# Reading a nanobody interface on an acyl carrier protein

A phenylalanine, its aromatic ring a natural partner for nonpolar side chains, sits where a helix gives way to a loop in our target, an acyl carrier protein from Algoriphagus. The binder is a nanobody. Every structure here is computed, and every change in binding is a prediction rather than a measurement.

Target sequence: MDDTVQTTKEKILETIIGILKKQKRFKDFEITGKTHLDRDLKMNAVEIAKFARGMEVSFGIQITSNTMVFLRDMESLVFYIDTQIFKKITQV

Starting nanobody: EVQLVESGGGLVQAGGSLGLSCSASGLIFSINNMGWYRQAPGKQREFVARIYNVGLIIYADTVKGRFTISRDNAKNTVYLQMNSLKPEDTAVYYCSSYTYSNKNYWGQGTLVTVSS

Backbone model:
């Protein structure tokens, strides 16, 4: 497999890790797709809201507080974002 | 106030290449996600490519490997480089712009005709 292949999900993960690391507390954390917002990062409500807003702006999607109740690890967020991006692309 | 203006359309032979550009005004380009759609006669407008302000790029399967989208934020311009063109690529190509706010803007379109 050559170096030019990167899936949409991999690019989304890279992007949301970058968004999260704009918050100083997380800058030096090792964050992967399996990282959990509560167990691993112990994020408070303010940190979660800031993260959600960053993702909304970056991808042009809506992420409600109810959505964030269900999506507690990085890979579940990636899957949700991928699904929402696909819906927006197919709605013409 | 918001204006998207496509250019670069024309007649090209199958197997050839053509570059499109879209100039944007009246918006904050660096926070906008930009895209290209196309509409062939008698068909619905279909997705071609999208480039997000964060650099994520998505292509329709039918153009993947042949088309390249890019943007130049300093020039408020998005580009579509089309290579290995096929007659099936014949369409009016539309530039689009959108943000989180659900406001979608469209250009007037530029015609690309690919002859066999």
């Amino acid at each position: 497999m050559d170096d030019t292949v990167q899936t949409t999900k991999e690019k989304i993960l890279e992007t949301i890790i970058g968004i999260l690391k704009k918050q100083k507390r997380f800058k030096d954390f090792e964050i992967t797709g399996k990282t959990h917002l509560d167990r691993d990062l112990k994020m408070n409500a303010v940190e979660i809201a800031k993260f959600a807003r960053g993702m909304e702006v970056s991808f042009g999607i809506q992420i409600t507080s109810n959505t964030m109740v269900f999506l507690r690890d990085m890979e579940s967020l990636v899957f949700y974002i991928d699904t929402q991006i696909f819906k927006k692309i197919t709605q013409v | 106030e918001v204006q998207l203006v496509e250019s670069g359309g024309g007649l090209v032979q199958a197997g050839g290449s053509l570059g499109l550009s879209c100039s944007a005004s009246g918006l904050i380009f660096s926070i906008n996600n930009m895209g290209w759609y196309r509409q062939a006669p008698g068909k619905q407008r279909e997705f071609v490519a999208r480039i997000y302000n964060v650099g994520l790029i998505i292509y329709a399967d039918t153009v993947k490997g042949r088309f390249t989208i890019s943007r130049d934020n300093a020039k408020n311009t998005v580009y579509l480089q089309m290579n290995s063109l096929k007659p099936e690529d014949t369409a009016v190509y539309y530039c689009s712009s959108y943000t989180y706010s659900n406001k979608n803007y469209w250009g007037q379109g530029t015609l690309v005709t690919v002859s066999s």

Numbering runs sequentially along each chain, not by an antibody scheme. Mutations are always in the binder, and each candidate is made from and compared with the current lead. That is initially the starting nanobody, which cannot be placed reliably on the target.

## Candidate 1

Mutating asparagine 33 to tyrosine in CDR1 and isoleucine 58 to phenylalanine in CDR2 appears to compromise predicted binding. Both add aromatic bulk, but with no reliable pose and two simultaneous changes, this comparison cannot assign blame.

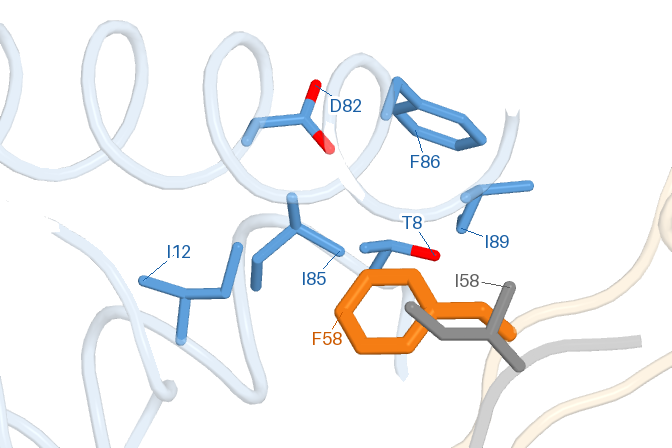
Isoleucine 58 to phenylalanine near target Thr8, Phe86 and Ile89, with the old side chain gray, the new orange and target residues blue. Each close-up shows one of several predicted models, with close polar atoms joined by dashes; only those that persist from model to model count as bonds in the text.

## Candidate 2

The asparagine 33 to threonine variant behaves as a weaker binder in the prediction. Threonine keeps this position small and polar while adding a branch near the backbone. The pose stays uncertain, so contacts offer no explanation.

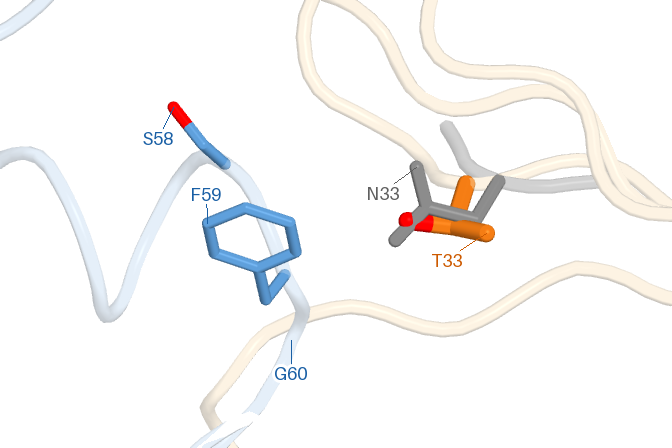
Asparagine 33 to threonine, with target Ser58, Phe59 and Gly60.

## Candidate 3

I'd call leucine 56 to phenylalanine, in CDR2, a predicted loser for binding. A rigid ring may fit less easily than leucine's branched chain, though no dependable pose confirms this.

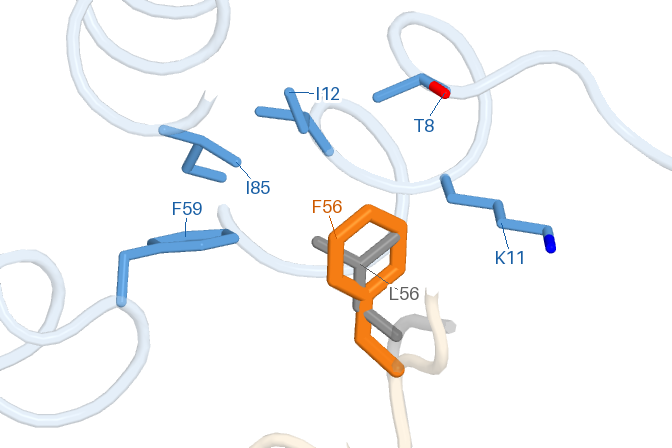
Leucine 56 to phenylalanine, with target Thr8, Lys11 and Phe59.

## Candidate 4

The binder bearing lysine 103 to proline and asparagine 104 to aspartate, both in CDR3, is expected to engage the target about as tightly as the current lead. Asp104 forms a salt bridge with target Lys88, while Pro103 makes no consistent contact. The charge pairing brings no evident net gain, and neither mutation is kept.

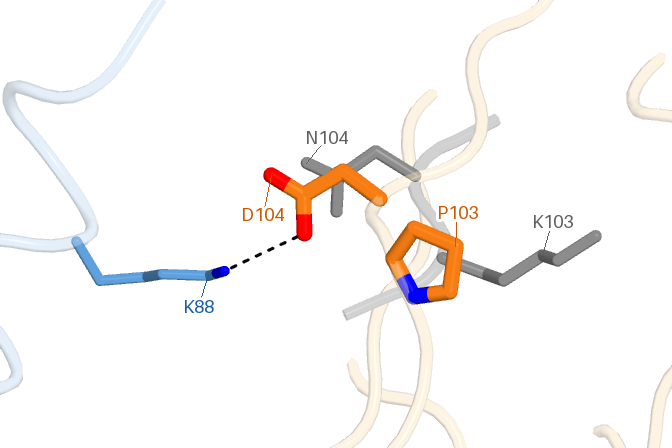
Lysine 103 to proline and asparagine 104 to aspartate, with target Lys88.

## Candidate 5

Introduced into CDR3, tyrosine 100 to lysine lowers the computed affinity. A flexible, positive chain replaces an aromatic ring, but neither version has a settled pose to show why that matters.

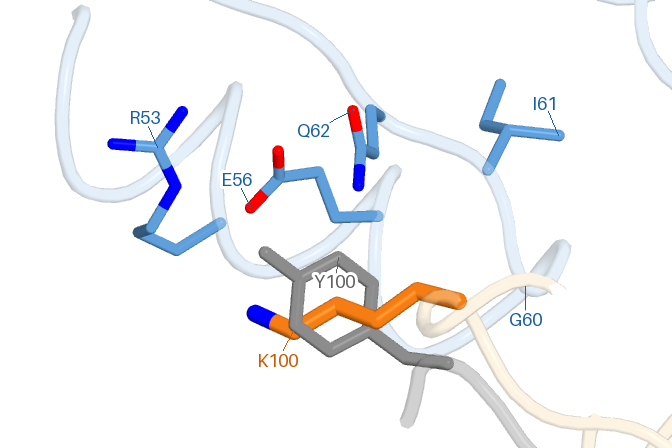
Tyrosine 100 to lysine, with target Arg53, Glu56 and Ile61.

## Candidate 6

Combining valine 54 to tyrosine in CDR2 with tyrosine 100 to histidine appears to weaken modelled binding. One side chain grows considerably, and the other becomes a smaller, more polar ring. Placement remains unreliable, and their effects cannot be separated.

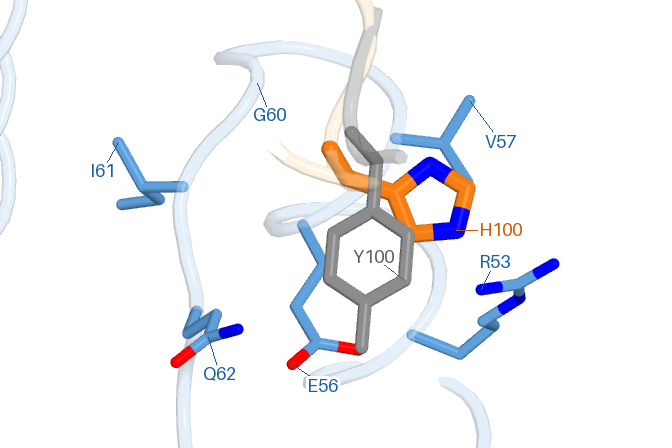
Tyrosine 100 to histidine, with target Arg53, Glu56 and Val57.

## Candidate 7

The valine 54 to threonine variant is computed to be a poorer binder. Threonine keeps valine's shape but trades a methyl for a hydroxyl, hinting that nonpolar character matters here. There are still no trustworthy contacts to check.

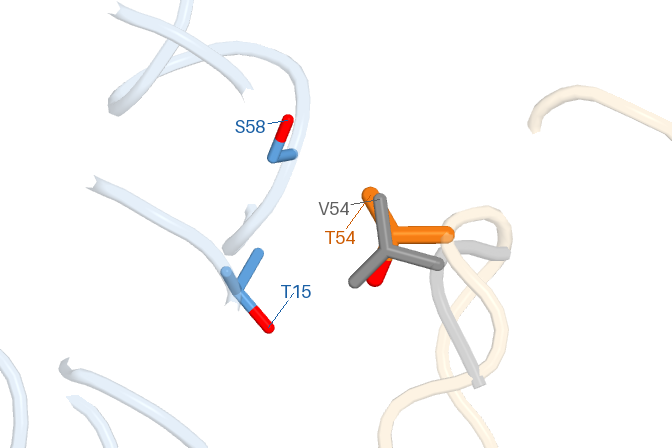
Valine 54 to threonine, with target Thr15 and Ser58.

## Candidate 8

I'd call asparagine 33 to tyrosine, on its own, a predicted winner. A credible pose emerges, although Tyr33 only grazes target Phe59 and Lys88, too lightly to explain the gain fully. This becomes the current lead. Candidate 1 carried the same tyrosine, which points to Phe58 as the liability there.

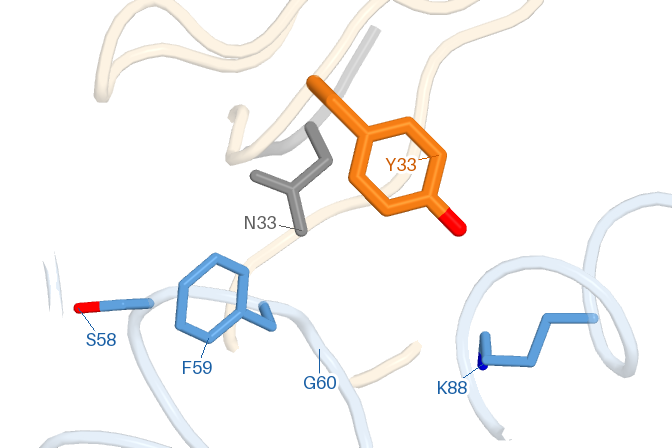
Asparagine 33 to tyrosine, with target Phe59, Gly60 and Lys88.

## Candidate 9

With tyrosine 52 to leucine in CDR2 and tyrosine 98 to arginine in CDR3, the binder is predicted to hold far less tightly than the current lead. Tyr52 rests against target Phe59, while Tyr98 lies against target Lys88 and hydrogen-bonds to it. The variant loses both rings and its defined pose. Arginine might also repel that lysine, but either mutation could be responsible.

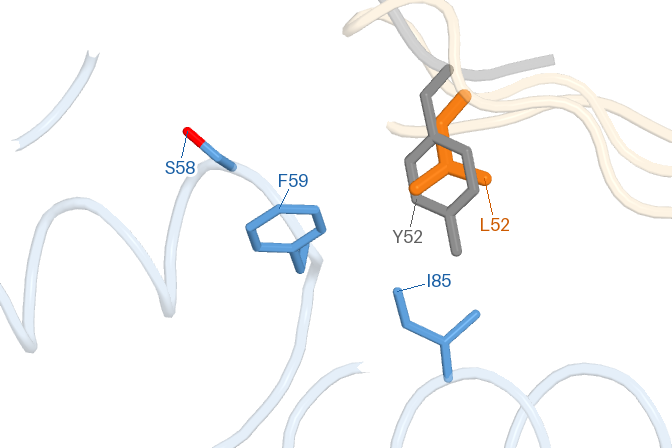
Tyrosine 52 to leucine, with target Ser58, Phe59 and Ile85.

## Candidate 10

Introduced together, asparagine 32 to serine in CDR1 and tyrosine 52 to tryptophan improve the predicted affinity. The larger Trp52 keeps contact with target Phe59, reaches Ile85 and hydrogen-bonds to the Phe59 backbone. Ser32 makes no lasting contact, giving up Asn32's bond to the target's Val57 backbone. Tyr33 now bonds to that backbone and settles against Phe59 and Gly60.

There are costs: binder Leu56 leaves target Thr8, and Tyr98 loses its hydrogen bond to Lys88. Neither mutation can take sole credit, and both enter the current lead.

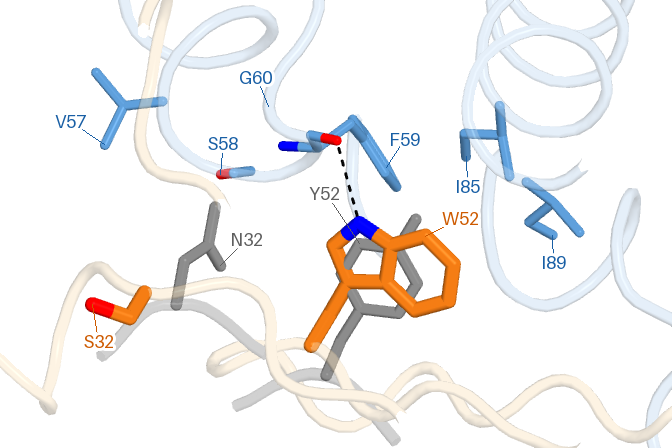
Asparagine 32 to serine and tyrosine 52 to tryptophan, with target Val57, Phe59 and Ile85.

## Candidate 11

Tyrosine 100 to phenylalanine appears to compromise computed binding. Tyr100 only brushes target Arg53 and Glu56, whereas Phe100 leans on Val57. A new contact therefore need not mean a gain. Perhaps the hydroxyl suits those charged neighbors, although no hydrogen bond from it is seen.

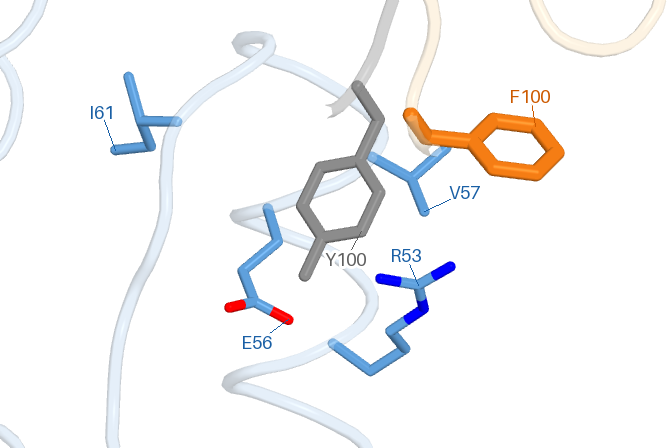
Tyrosine 100 to phenylalanine, with target Arg53, Glu56 and Val57.

## Candidate 12

The tryptophan 52 to valine variant behaves as a much weaker binder in the model. Valine can neither span target Phe59 and Ile85 nor donate a side-chain hydrogen bond, and the pose becomes uncertain. This single mutation supports the inference that position 52 needs a large ring.

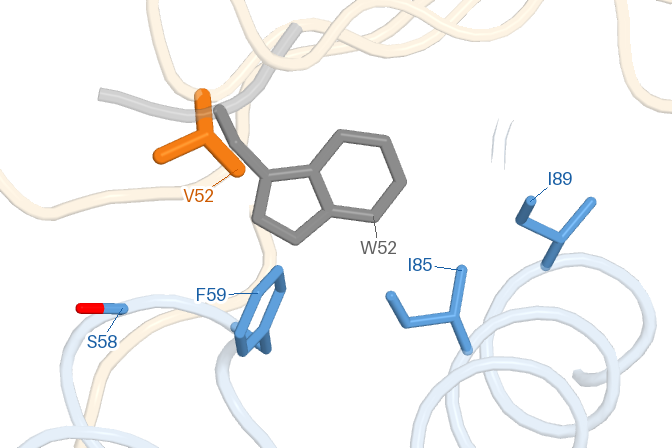
Tryptophan 52 to valine, laid onto the earlier design's pose, with target Phe59, Ile85 and Ile89.

## Candidate 13

I'd call glycine 55 to alanine, in CDR2, a heavy loser for predicted binding. Gly55 makes only glancing contact with target Lys11, yet adding one methyl leaves no convincing pose. The loop may need glycine's backbone freedom, or simply lack room.

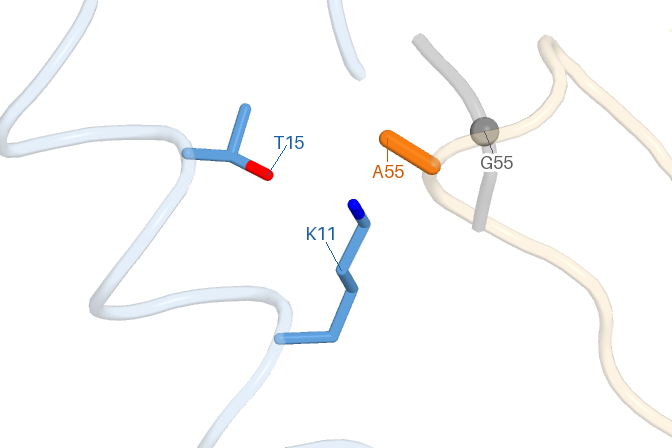
Glycine 55 to alanine, laid onto the earlier design's pose, with target Lys11 and Thr15.

## Candidate 14

The binder bearing leucine 56 to tyrosine and tyrosine 98 to leucine is expected to bind far more weakly than the current lead. Leu56 nestles against target Lys11 and Phe59, and Tyr98 against Lys88, but the variant cannot be placed reliably. Candidate 3 also disfavors a ring at 56, though here either mutation could do the damage.

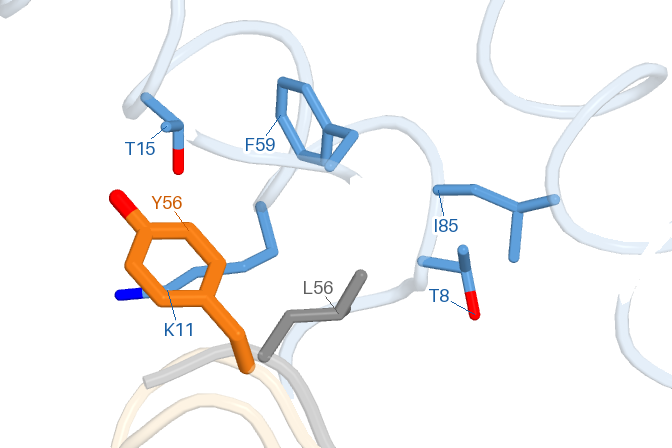
Leucine 56 to tyrosine, laid onto the earlier design's pose, with target Thr8, Lys11 and Phe59.

## Candidate 15

Introduced alone, tyrosine 100 to leucine sharply reduces the modelled affinity. Tyrosine's light contacts with target Arg53 and Glu56 hardly explain why the pose is lost. Taken with the lysine, histidine and phenylalanine variants, this suggests that both the ring and its hydroxyl matter.

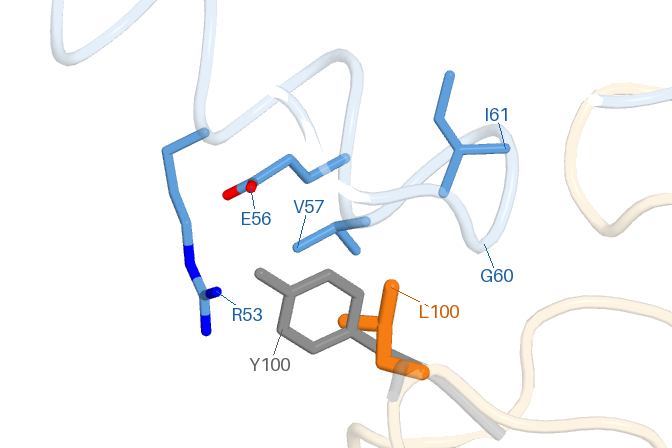
Tyrosine 100 to leucine, with target Arg53, Glu56 and Ile61.

## Candidate 16

Arginine 50 to tyrosine, in CDR2, appears to boost predicted binding. Arg50 scarcely reaches target Ile89, whereas Tyr50 sits against it, and a ring plausibly suits that nonpolar side chain better than a charge does. Binder Tyr98 also gains contact with Ile89 and a hydrogen bond to the Phe59 backbone, while Trp52 loses its own. The backbone of binder Thr99 now bonds to target Lys88. This becomes the current lead.

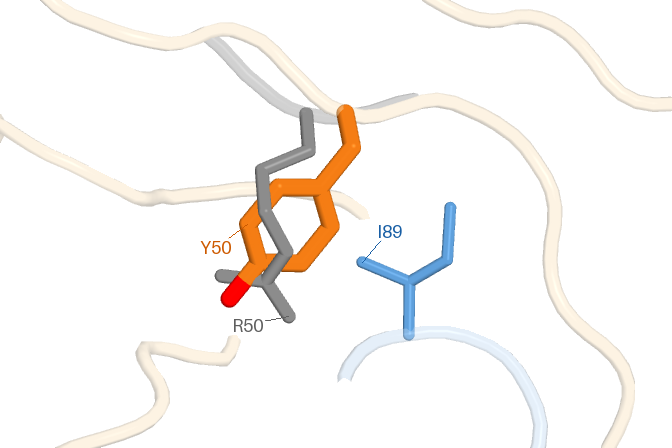
Arginine 50 to tyrosine, with target Ile89.

## The resulting design

Candidate 16 is the best overall, carrying Ser32, Tyr33, Tyr50 and Trp52. It is predicted to bind far better than the starting nanobody, with moderate confidence in its interface.

Final sequence: EVQLVESGGGLVQAGGSLGLSCSASGLIFSISYMGWYRQAPGKQREFVAYIWNVGLIIYADTVKGRFTISRDNAKNTVYLQMNSLKPEDTAVYYCSSYTYSNKNYWGQGTLVTVSS

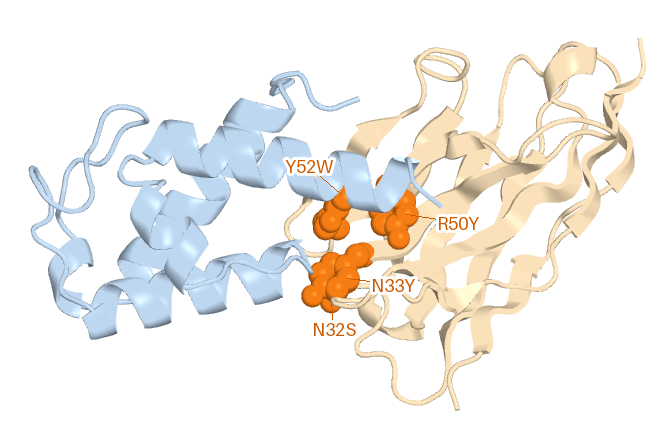
The whole final complex, with the target pale blue, the binder pale orange and side chains that differ from the start as orange spheres.

## What this target wants from a binder

The predictions favor aromatic side chains around target Phe59 and Ile89. Binder Trp52 spans both and Ile85, Tyr50 covers Ile89, and Tyr33 and Tyr98 combine packing with hydrogen bonds to the target backbone at Val57 and Phe59, respectively. In the framework, Tyr37 and Phe47 add contact with Ile89, and Trp106 meets target Val92.

Elsewhere in CDR2, they favor glycine at 55 and aliphatic side chains: Val54 against target Thr15 and Ser58, Leu56 against Thr8, Lys11 and Phe59, and Ile58 against Thr8, Phe86 and Ile89. In CDR3, they favor tyrosine at 100, beside target Glu56, Gly60 and Ile61, while the backbone of binder residues 99 to 101 hydrogen-bonds to Lys88.

The predictions argue against shrinking residue 52, enlarging Gly55, replacing Tyr100, putting threonine at 33 or 54, and adding rings at 56 or 58. Replacing Tyr98 also looks risky, although that evidence comes only from paired mutations.